Designing a nanobody against a Priestia RelE/ParE family toxin

The target is a RelE/ParE family toxin from a type II toxin-antitoxin system of Priestia. The site on it spans a helical surface and the neighboring strands, and the binder is a nanobody (VHH) of 112 residues.

Target sequence: MLEILYYADSRGCQPVLDWVKEMKKYEPAVWRKFYQLQIMLMENGQLIQQGKIKRDDIKKLKGTDDIWQLRVKDDRVLCFYYANEAIVFTNHFRKKQNSTPQSEIDRAENRKEEYEAKKSLNPTQSNS

Starting binder sequence: EVQLVESGGGLVQAGGSLRLSCVASGITFRFFSVAWYRQPPGNERDWVATIQLRSANYADSVKGRFTVSRDNAKNTLYLQMNSLEPEDTATYYCWDQFELIWGQGTLVTVSS

All structures and outcomes here are computed predictions, and none has been tested by experiment. Residues are numbered sequentially along each chain, without an antibody numbering scheme.

In the starting design, the binder's CDR3 loop, from Gln97 to Leu100, lies mainly against the target's helices. In CDR1, Arg30 and Phe32 rest on target Ile39 and Met42, respectively. In CDR2, Leu53 and Arg54 meet target Met1 and Glu3.

Mutant 1. Q: After L100V in CDR3, does the binder hold the target more or less avidly? A: Less avidly, the prediction suggests. Binder Leu100 nestles against Val20, Lys21 and Lys24 on a target helix. Valine keeps the lysine contacts and adds a backbone hydrogen bond to Lys24, but loses Val20. Both side chains are greasy, so valine's shorter reach is the likely problem.

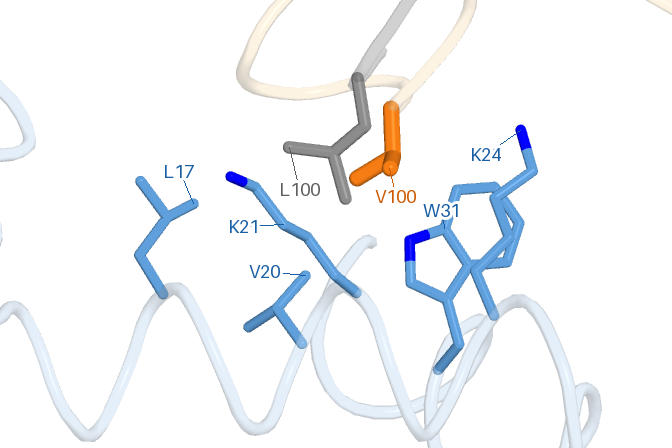
L100V is shown near target Val20, Lys21 and Lys24, with the old side chain in gray, the new one in orange and target residues in blue. In every panel, a dashed line is a polar contact in that particular model; the description keeps to bonds found in a majority of the models.

Mutant 2. Q: Is the L100Y mutant a weaker or stronger partner for the target? A: It is predicted to be much weaker. Where binder Leu100 fits against target Val20 and the neighboring lysines, tyrosine leaves the nanobody without a reliable placement. Its large, rigid ring may not fit there, though there are no dependable contacts to confirm this.

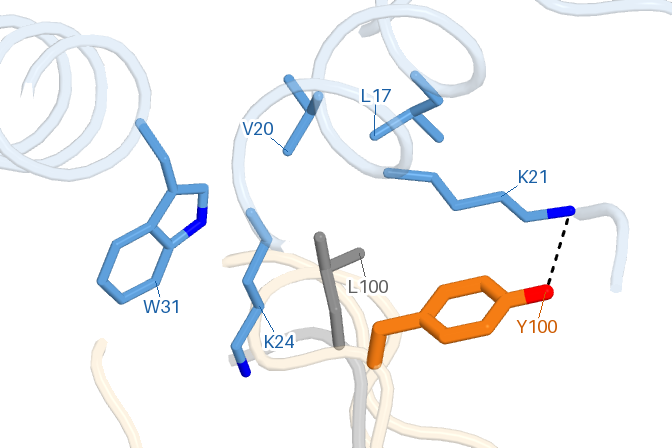
L100Y is shown with target Leu17, Val20, Lys21, Lys24 and Trp31.

Mutant 3. Q: Does F32L in CDR1 make the binder stick better to the target? A: No, predicted binding stays roughly where it was. Binder Phe32 leans on target Met42, whereas leucine leans on target Glu3. One contact seems to make up for the other, and the starting design remains the best design so far.

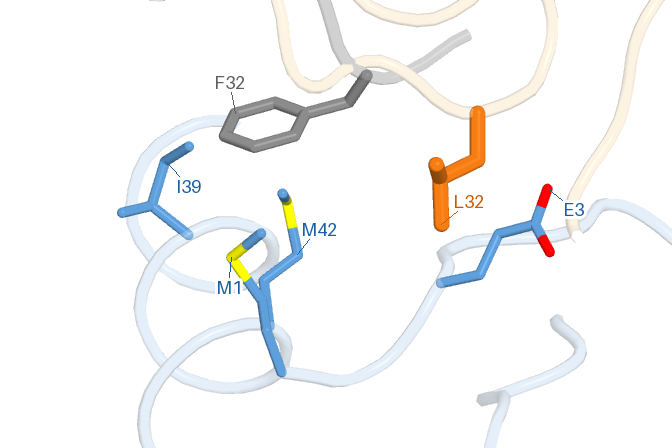
F32L is shown with target Met1, Glu3, Ile39 and Met42.

Mutant 4. Q: Is the effect of R30P with F98V on affinity positive, negative or null? A: Strongly negative, as computed. Before the changes, binder Arg30 contacts target Ile39, and binder Phe98 spreads across target Tyr35, Gln38, Ile39 and Met42. Afterward, no trustworthy arrangement of the complex emerges. Proline may distort CDR1, and valine may be too short to meet the helix, but neither change can be blamed separately.

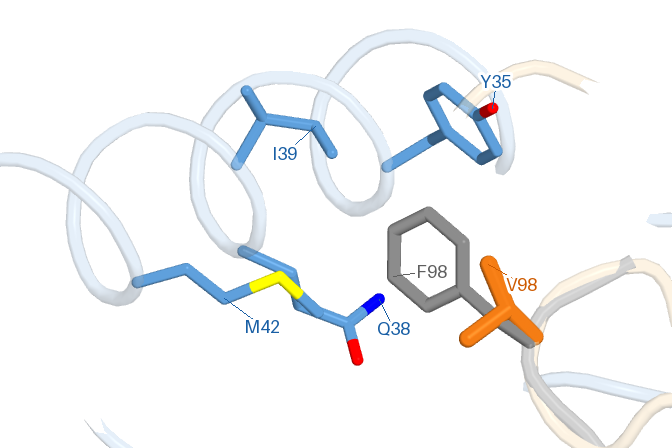
F98V is shown with target Tyr35, Gln38, Ile39 and Met42, with the mutant laid onto the earlier design's pose.

Mutant 5. Q: Do S55Q in CDR2 and E99N in CDR3 reduce the binder's affinity for the target? A: No, they raise its predicted affinity. Binder Ser55 only grazes target Glu3, and Gln55 only grazes target Pro123. Binder Asn99 does what Glu99 did, hydrogen bonding through its backbone to target Lys24 while resting against and hydrogen bonding to target Tyr35. The larger difference lies elsewhere, as the binder shifts. Its Leu53 leaves target Met1, and its Arg54 gives up hydrogen bonds to Met1 and Glu3. In exchange, binder Gln52 and Leu53 settle onto target Leu5, and Leu53 also reaches target Tyr82. This hydrophobic seat on the strands may explain the gain, though neither change can take the credit alone. Both are carried forward in the best design so far.

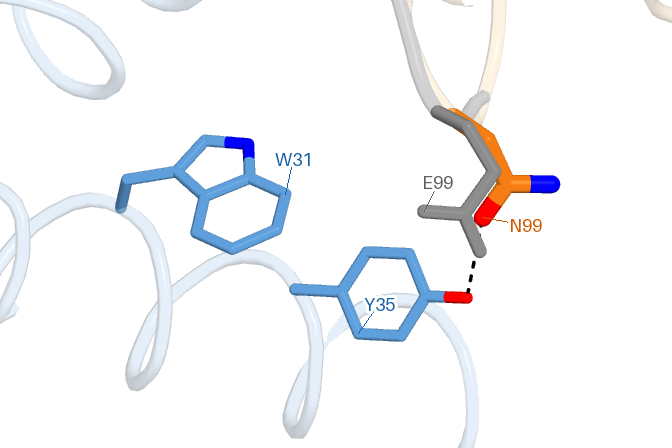
E99N is shown with target Trp31 and Tyr35.

Mutant 6. Q: Which binds more tightly, the mutant with F32L and Q52H or the best design so far? A: The best design so far, by a wide predicted margin. Binder Phe32 now lies against target Glu3 and Met42, which leucine merely brushes. Binder Gln52 contacts target Leu5, whereas histidine turns to Glu3 and hydrogen bonds with it. Binder Leu53 also loses target Leu5 and Tyr82. Since F32L alone is neutral in the starting design, suspicion falls on Q52H, although Phe32 may matter more in the shifted pose.

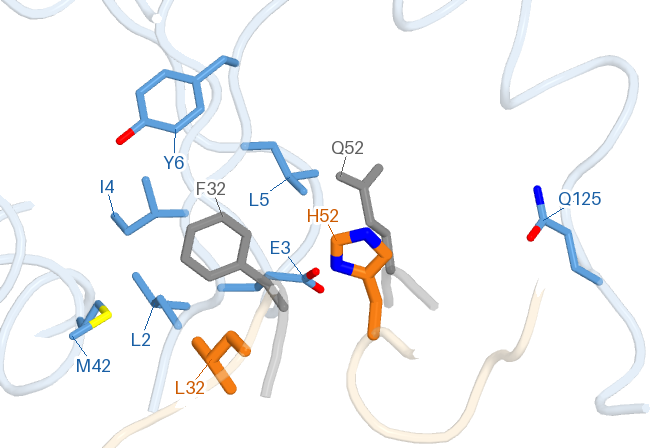
Q52H and F32L are shown with target residues including Glu3, Ile4, Leu5 and Met42.

Mutant 7. Q: After L53V and L100Q, does the binder hold the target more or less avidly? A: Far less avidly, by prediction. Binder Leu53 sits among target Glu3, Leu5, Tyr82 and Glu85, while binder Leu100 covers target Val20, Lys21 and Lys24. With the first shortened and the second made polar, the nanobody cannot be placed with any certainty. The pair plausibly weakens hydrophobic contact on the strands and the helix at once.

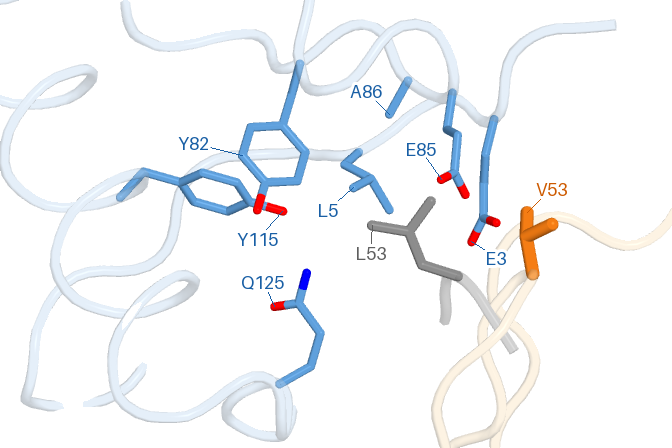
L53V is shown near target Glu3, Leu5, Tyr82 and Glu85, with the mutant laid onto the earlier design's pose.

Mutant 8. Q: With S55Q and E99N in place, does L100Y make a weaker or stronger partner? A: A much weaker one is predicted. The fit of binder Leu100 against target Val20, Lys21 and Lys24 again gives way to an uncertain complex. The same result in both backgrounds suggests that tyrosine itself suits this spot poorly.

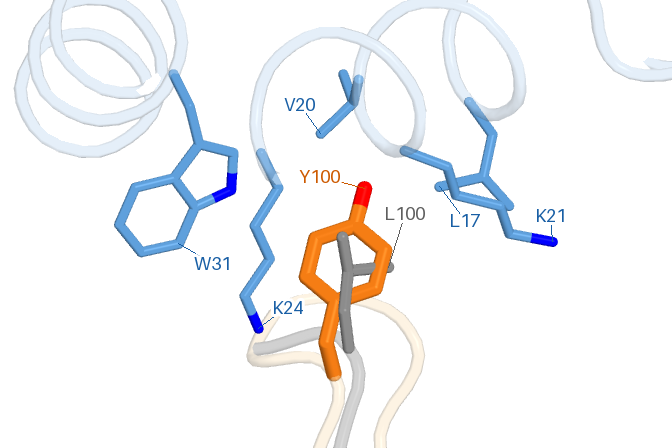
L100Y is shown beside target Val20, Lys21, Lys24 and Trp31.

Mutant 9. Q: Would R30W in CDR1 with I51K in CDR2 make the binder stick better? A: No, modelled binding becomes much worse. Binder Arg30 at this stage rests on target Met42, and binder Ile51 skims target Glu3. Neither replacement keeps a consistent contact. The binder moves, gaining hydrogen bonds from Arg54 to the backbone of target Glu85 and from the Leu100 backbone to target Lys24, but its Leu53 comes away from target Leu5, Tyr82 and Glu85. This isoleucine usually points into a nanobody's core, so a charged lysine could unsettle CDR2, though the tryptophan may also contribute.

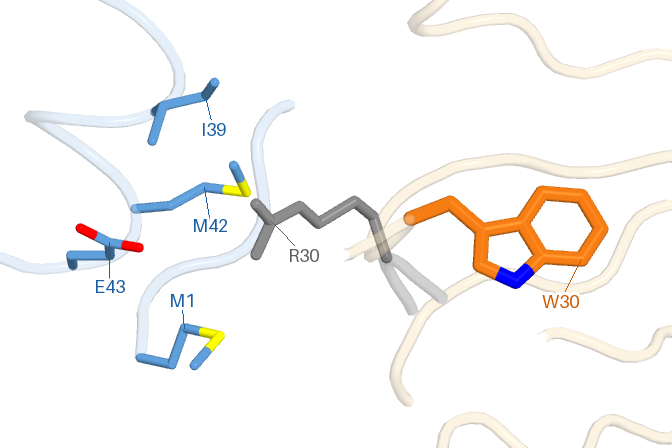
R30W is shown with target Met1, Ile39, Met42 and Glu43.

Mutant 10. Q: Is the effect of L53F on affinity positive, negative or null? A: The computed effect is negative, and large. Phenylalanine keeps binder Leu53's backbone hydrogen bond to target Glu3 and its contacts with Glu3, Leu5, Tyr82 and Glu85, and it also reaches target Ala86. The binder shifts, and its Leu100 gains a backbone hydrogen bond to target Lys24. These contacts do not explain the loss. Perhaps the ring can be accommodated only at the cost of a poorer overall fit.

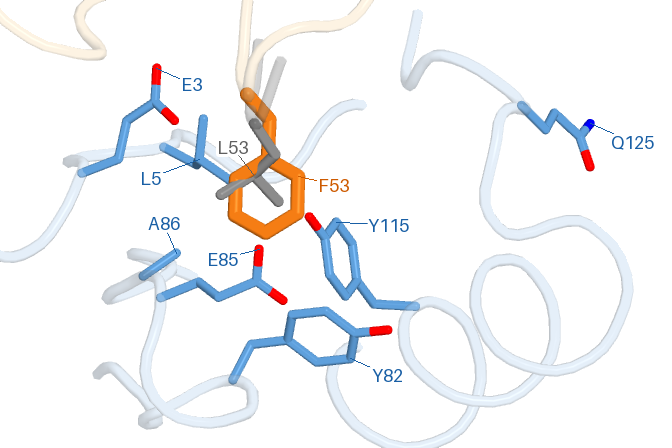
L53F is shown near target Glu3, Leu5, Tyr82, Glu85 and Ala86.

Mutant 11. Q: Does F98L in CDR3 reduce the binder's affinity for the target? A: No, it is predicted to raise it. Binder Phe98 spans target Tyr35, Gln38, Ile39 and Met42, while leucine keeps only Tyr35 and Gln38. The binder resettles, bringing its Trp95 against target Lys21 and giving its Leu100 a backbone hydrogen bond to target Lys24. A smaller side chain that is still hydrophobic may let CDR3 sit more comfortably against the helices. F98L joins S55Q and E99N in the best design so far.

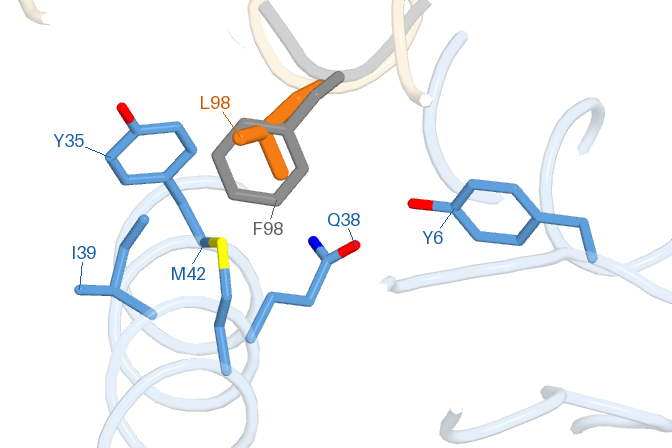
F98L is shown with target Tyr6, Tyr35, Gln38, Ile39 and Met42.

Mutant 12. Q: Compare the best design so far with its L100V mutant: which binds more tightly? A: The best design so far is expected to. Binder Val100 retains target Lys21 and Lys24, including the backbone hydrogen bond, but again falls short of target Val20. The binder also shifts, and its Leu53 loses target Tyr82. The repeated loss supports the idea that leucine's extra length matters here.

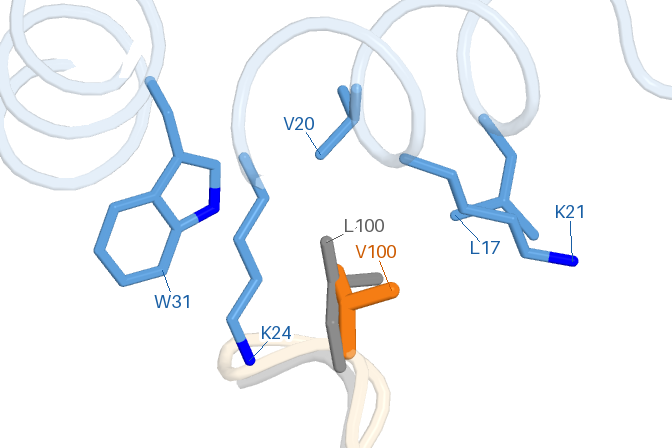
L100V is shown with target Leu17, Val20, Lys21, Lys24 and Trp31.

Mutant 13. Q: After R30S together with L100V, is the target bound more or less avidly? A: Much less avidly, as modelled. Serine loses the contact between binder Arg30 and target Met42. Binder Val100 lies against only target Lys21, though its backbone still bonds to Lys24. CDR2 slips toward its starting arrangement: Arg54 regains hydrogen bonds to target Met1 and Glu3, while Gln52 and Leu53 leave target Leu5, and Leu53 leaves Tyr82. The drop exceeds that of L100V alone, suggesting that Arg30 helps hold the binder in place.

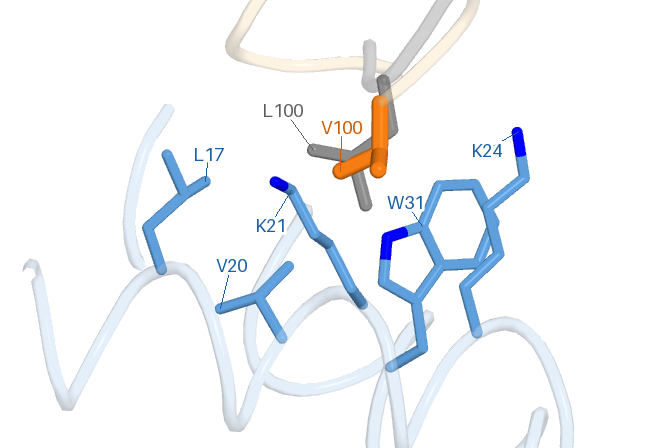
L100V is shown near target Val20, Lys21 and Lys24.

Mutant 14. Q: Is the mutant with L53Y and N99A a weaker or stronger partner? A: Far weaker, it appears from the prediction. Binder Leu53 occupies the strand patch around target Leu5 and Tyr82, and binder Asn99 hydrogen bonds to target Tyr35 and Lys24. The mutant has no convincing docked position. Tyrosine may share phenylalanine's difficulty at position 53, and alanine cannot make a side-chain hydrogen bond, but their separate costs are unknown.

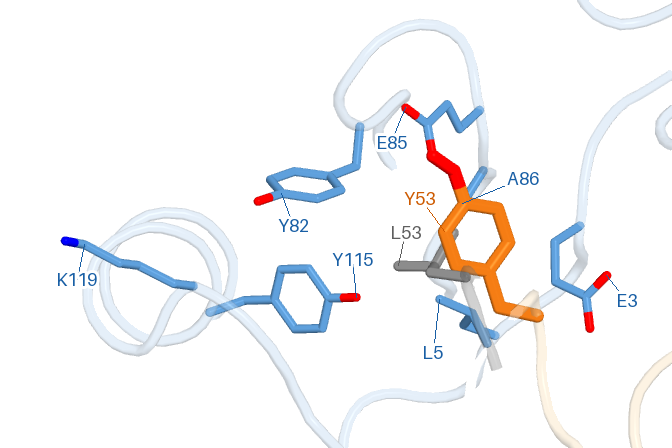
L53Y is shown near target Glu3, Leu5, Tyr82 and Glu85.

Mutant 15. Q: Do Q52N and L53V help the binder stick to the target? A: No, they make predicted binding much worse. Both changes shorten CDR2 side chains. Binder Asn52 leaves target Leu5 to hydrogen bond with Glu3, and binder Val53 trades leucine's whole strand patch and backbone hydrogen bond for target Met1. As the binder moves, its Phe32 also meets Met1, its Trp95 loses target Lys21, and its Asn99 loses the bond to target Tyr35. As with Q52H, a polar contact to Glu3 seems a poor substitute for covering Leu5, though neither mutant isolates position 52.

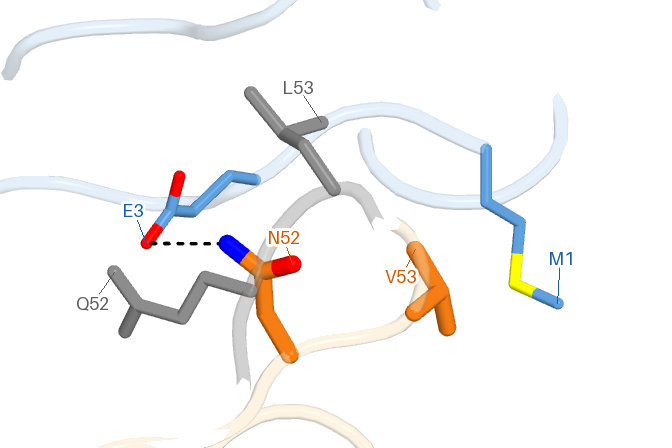
L53V and Q52N are shown with target Met1 and Glu3, with the old binder laid onto the new pose.

Mutant 16. Q: Is the effect of N57D in CDR2 on affinity positive, negative or null? A: Sharply negative, in the prediction. Neither binder Asn57 nor aspartate makes a lasting contact with the target. Elsewhere, binder Phe31 gains a backbone-to-backbone hydrogen bond with target Ile4, and binder Phe32 loses target Met42. These small differences do not account for so large a drop. One possibility is that added negative charge is unwelcome in a loop facing target Glu3 and Glu85.

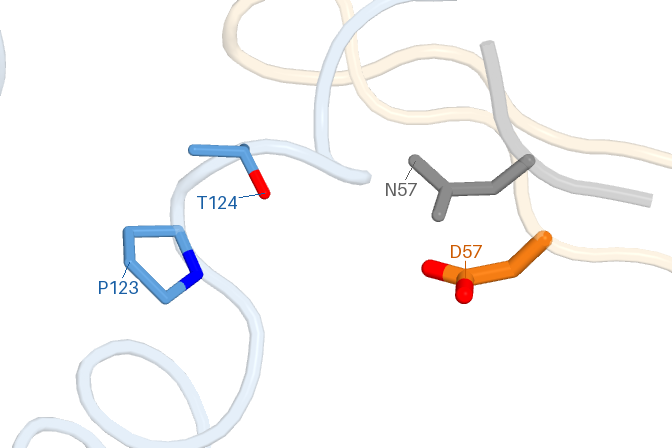
N57D is shown with target Pro123 and Thr124.

The best design overall is mutant 11, which carries S55Q, F98L and E99N. It is predicted to bind far better than the starting design, and its interface is modelled with confidence.

Final binder sequence: EVQLVESGGGLVQAGGSLRLSCVASGITFRFFSVAWYRQPPGNERDWVATIQLRQANYADSVKGRFTVSRDNAKNTLYLQMNSLEPEDTATYYCWDQLNLIWGQGTLVTVSS

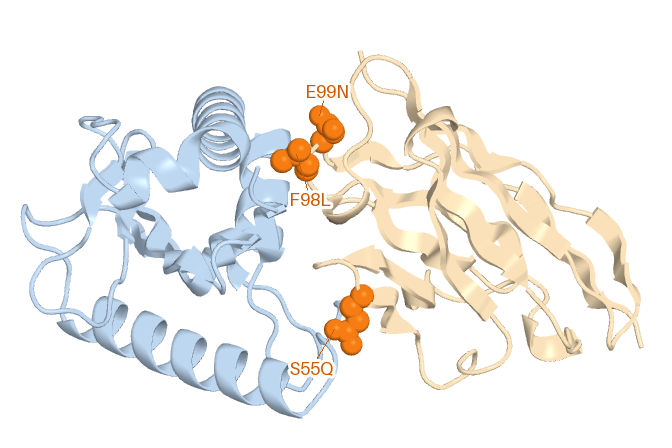
The whole final complex is shown with the target in pale blue, the binder in pale orange and the side chains that differ from the start as orange spheres.

What does this target want from a binder? The predictions favor medium-sized aliphatic side chains on both its strands and its helices. On the strands, binder Leu53 covers target Leu5, Tyr82 and Glu85 and bonds through its backbone to Glu3. Beside it, binder Gln52 reaches target Leu5, and binder Arg54 forms a salt bridge with target Glu85. On the helices, leucine at binder position 100 reaches target Val20, and leucine at 98 fares better than phenylalanine against target Tyr35 and Gln38. Binder Asn99 supplies a polar partner for Tyr35, while binder Arg30 and Phe32 cover target Met42. Binder Trp95, on target Lys21, and Gln97, on target Tyr6 and Leu17, complete the interface, though alternatives to them are untested.

The predictions disfavor valine or tyrosine at binder position 100, phenylalanine at 53 and aspartate at 57. With less certainty, because the changes come in pairs, they also disfavor replacing Arg30, Ile51 or Gln52, valine at 53 or 98, tyrosine at 53 and alanine at 99. Overall, they favor keeping CDR2 seated on target Leu5 and Tyr82 over trading that seat for extra hydrogen bonds.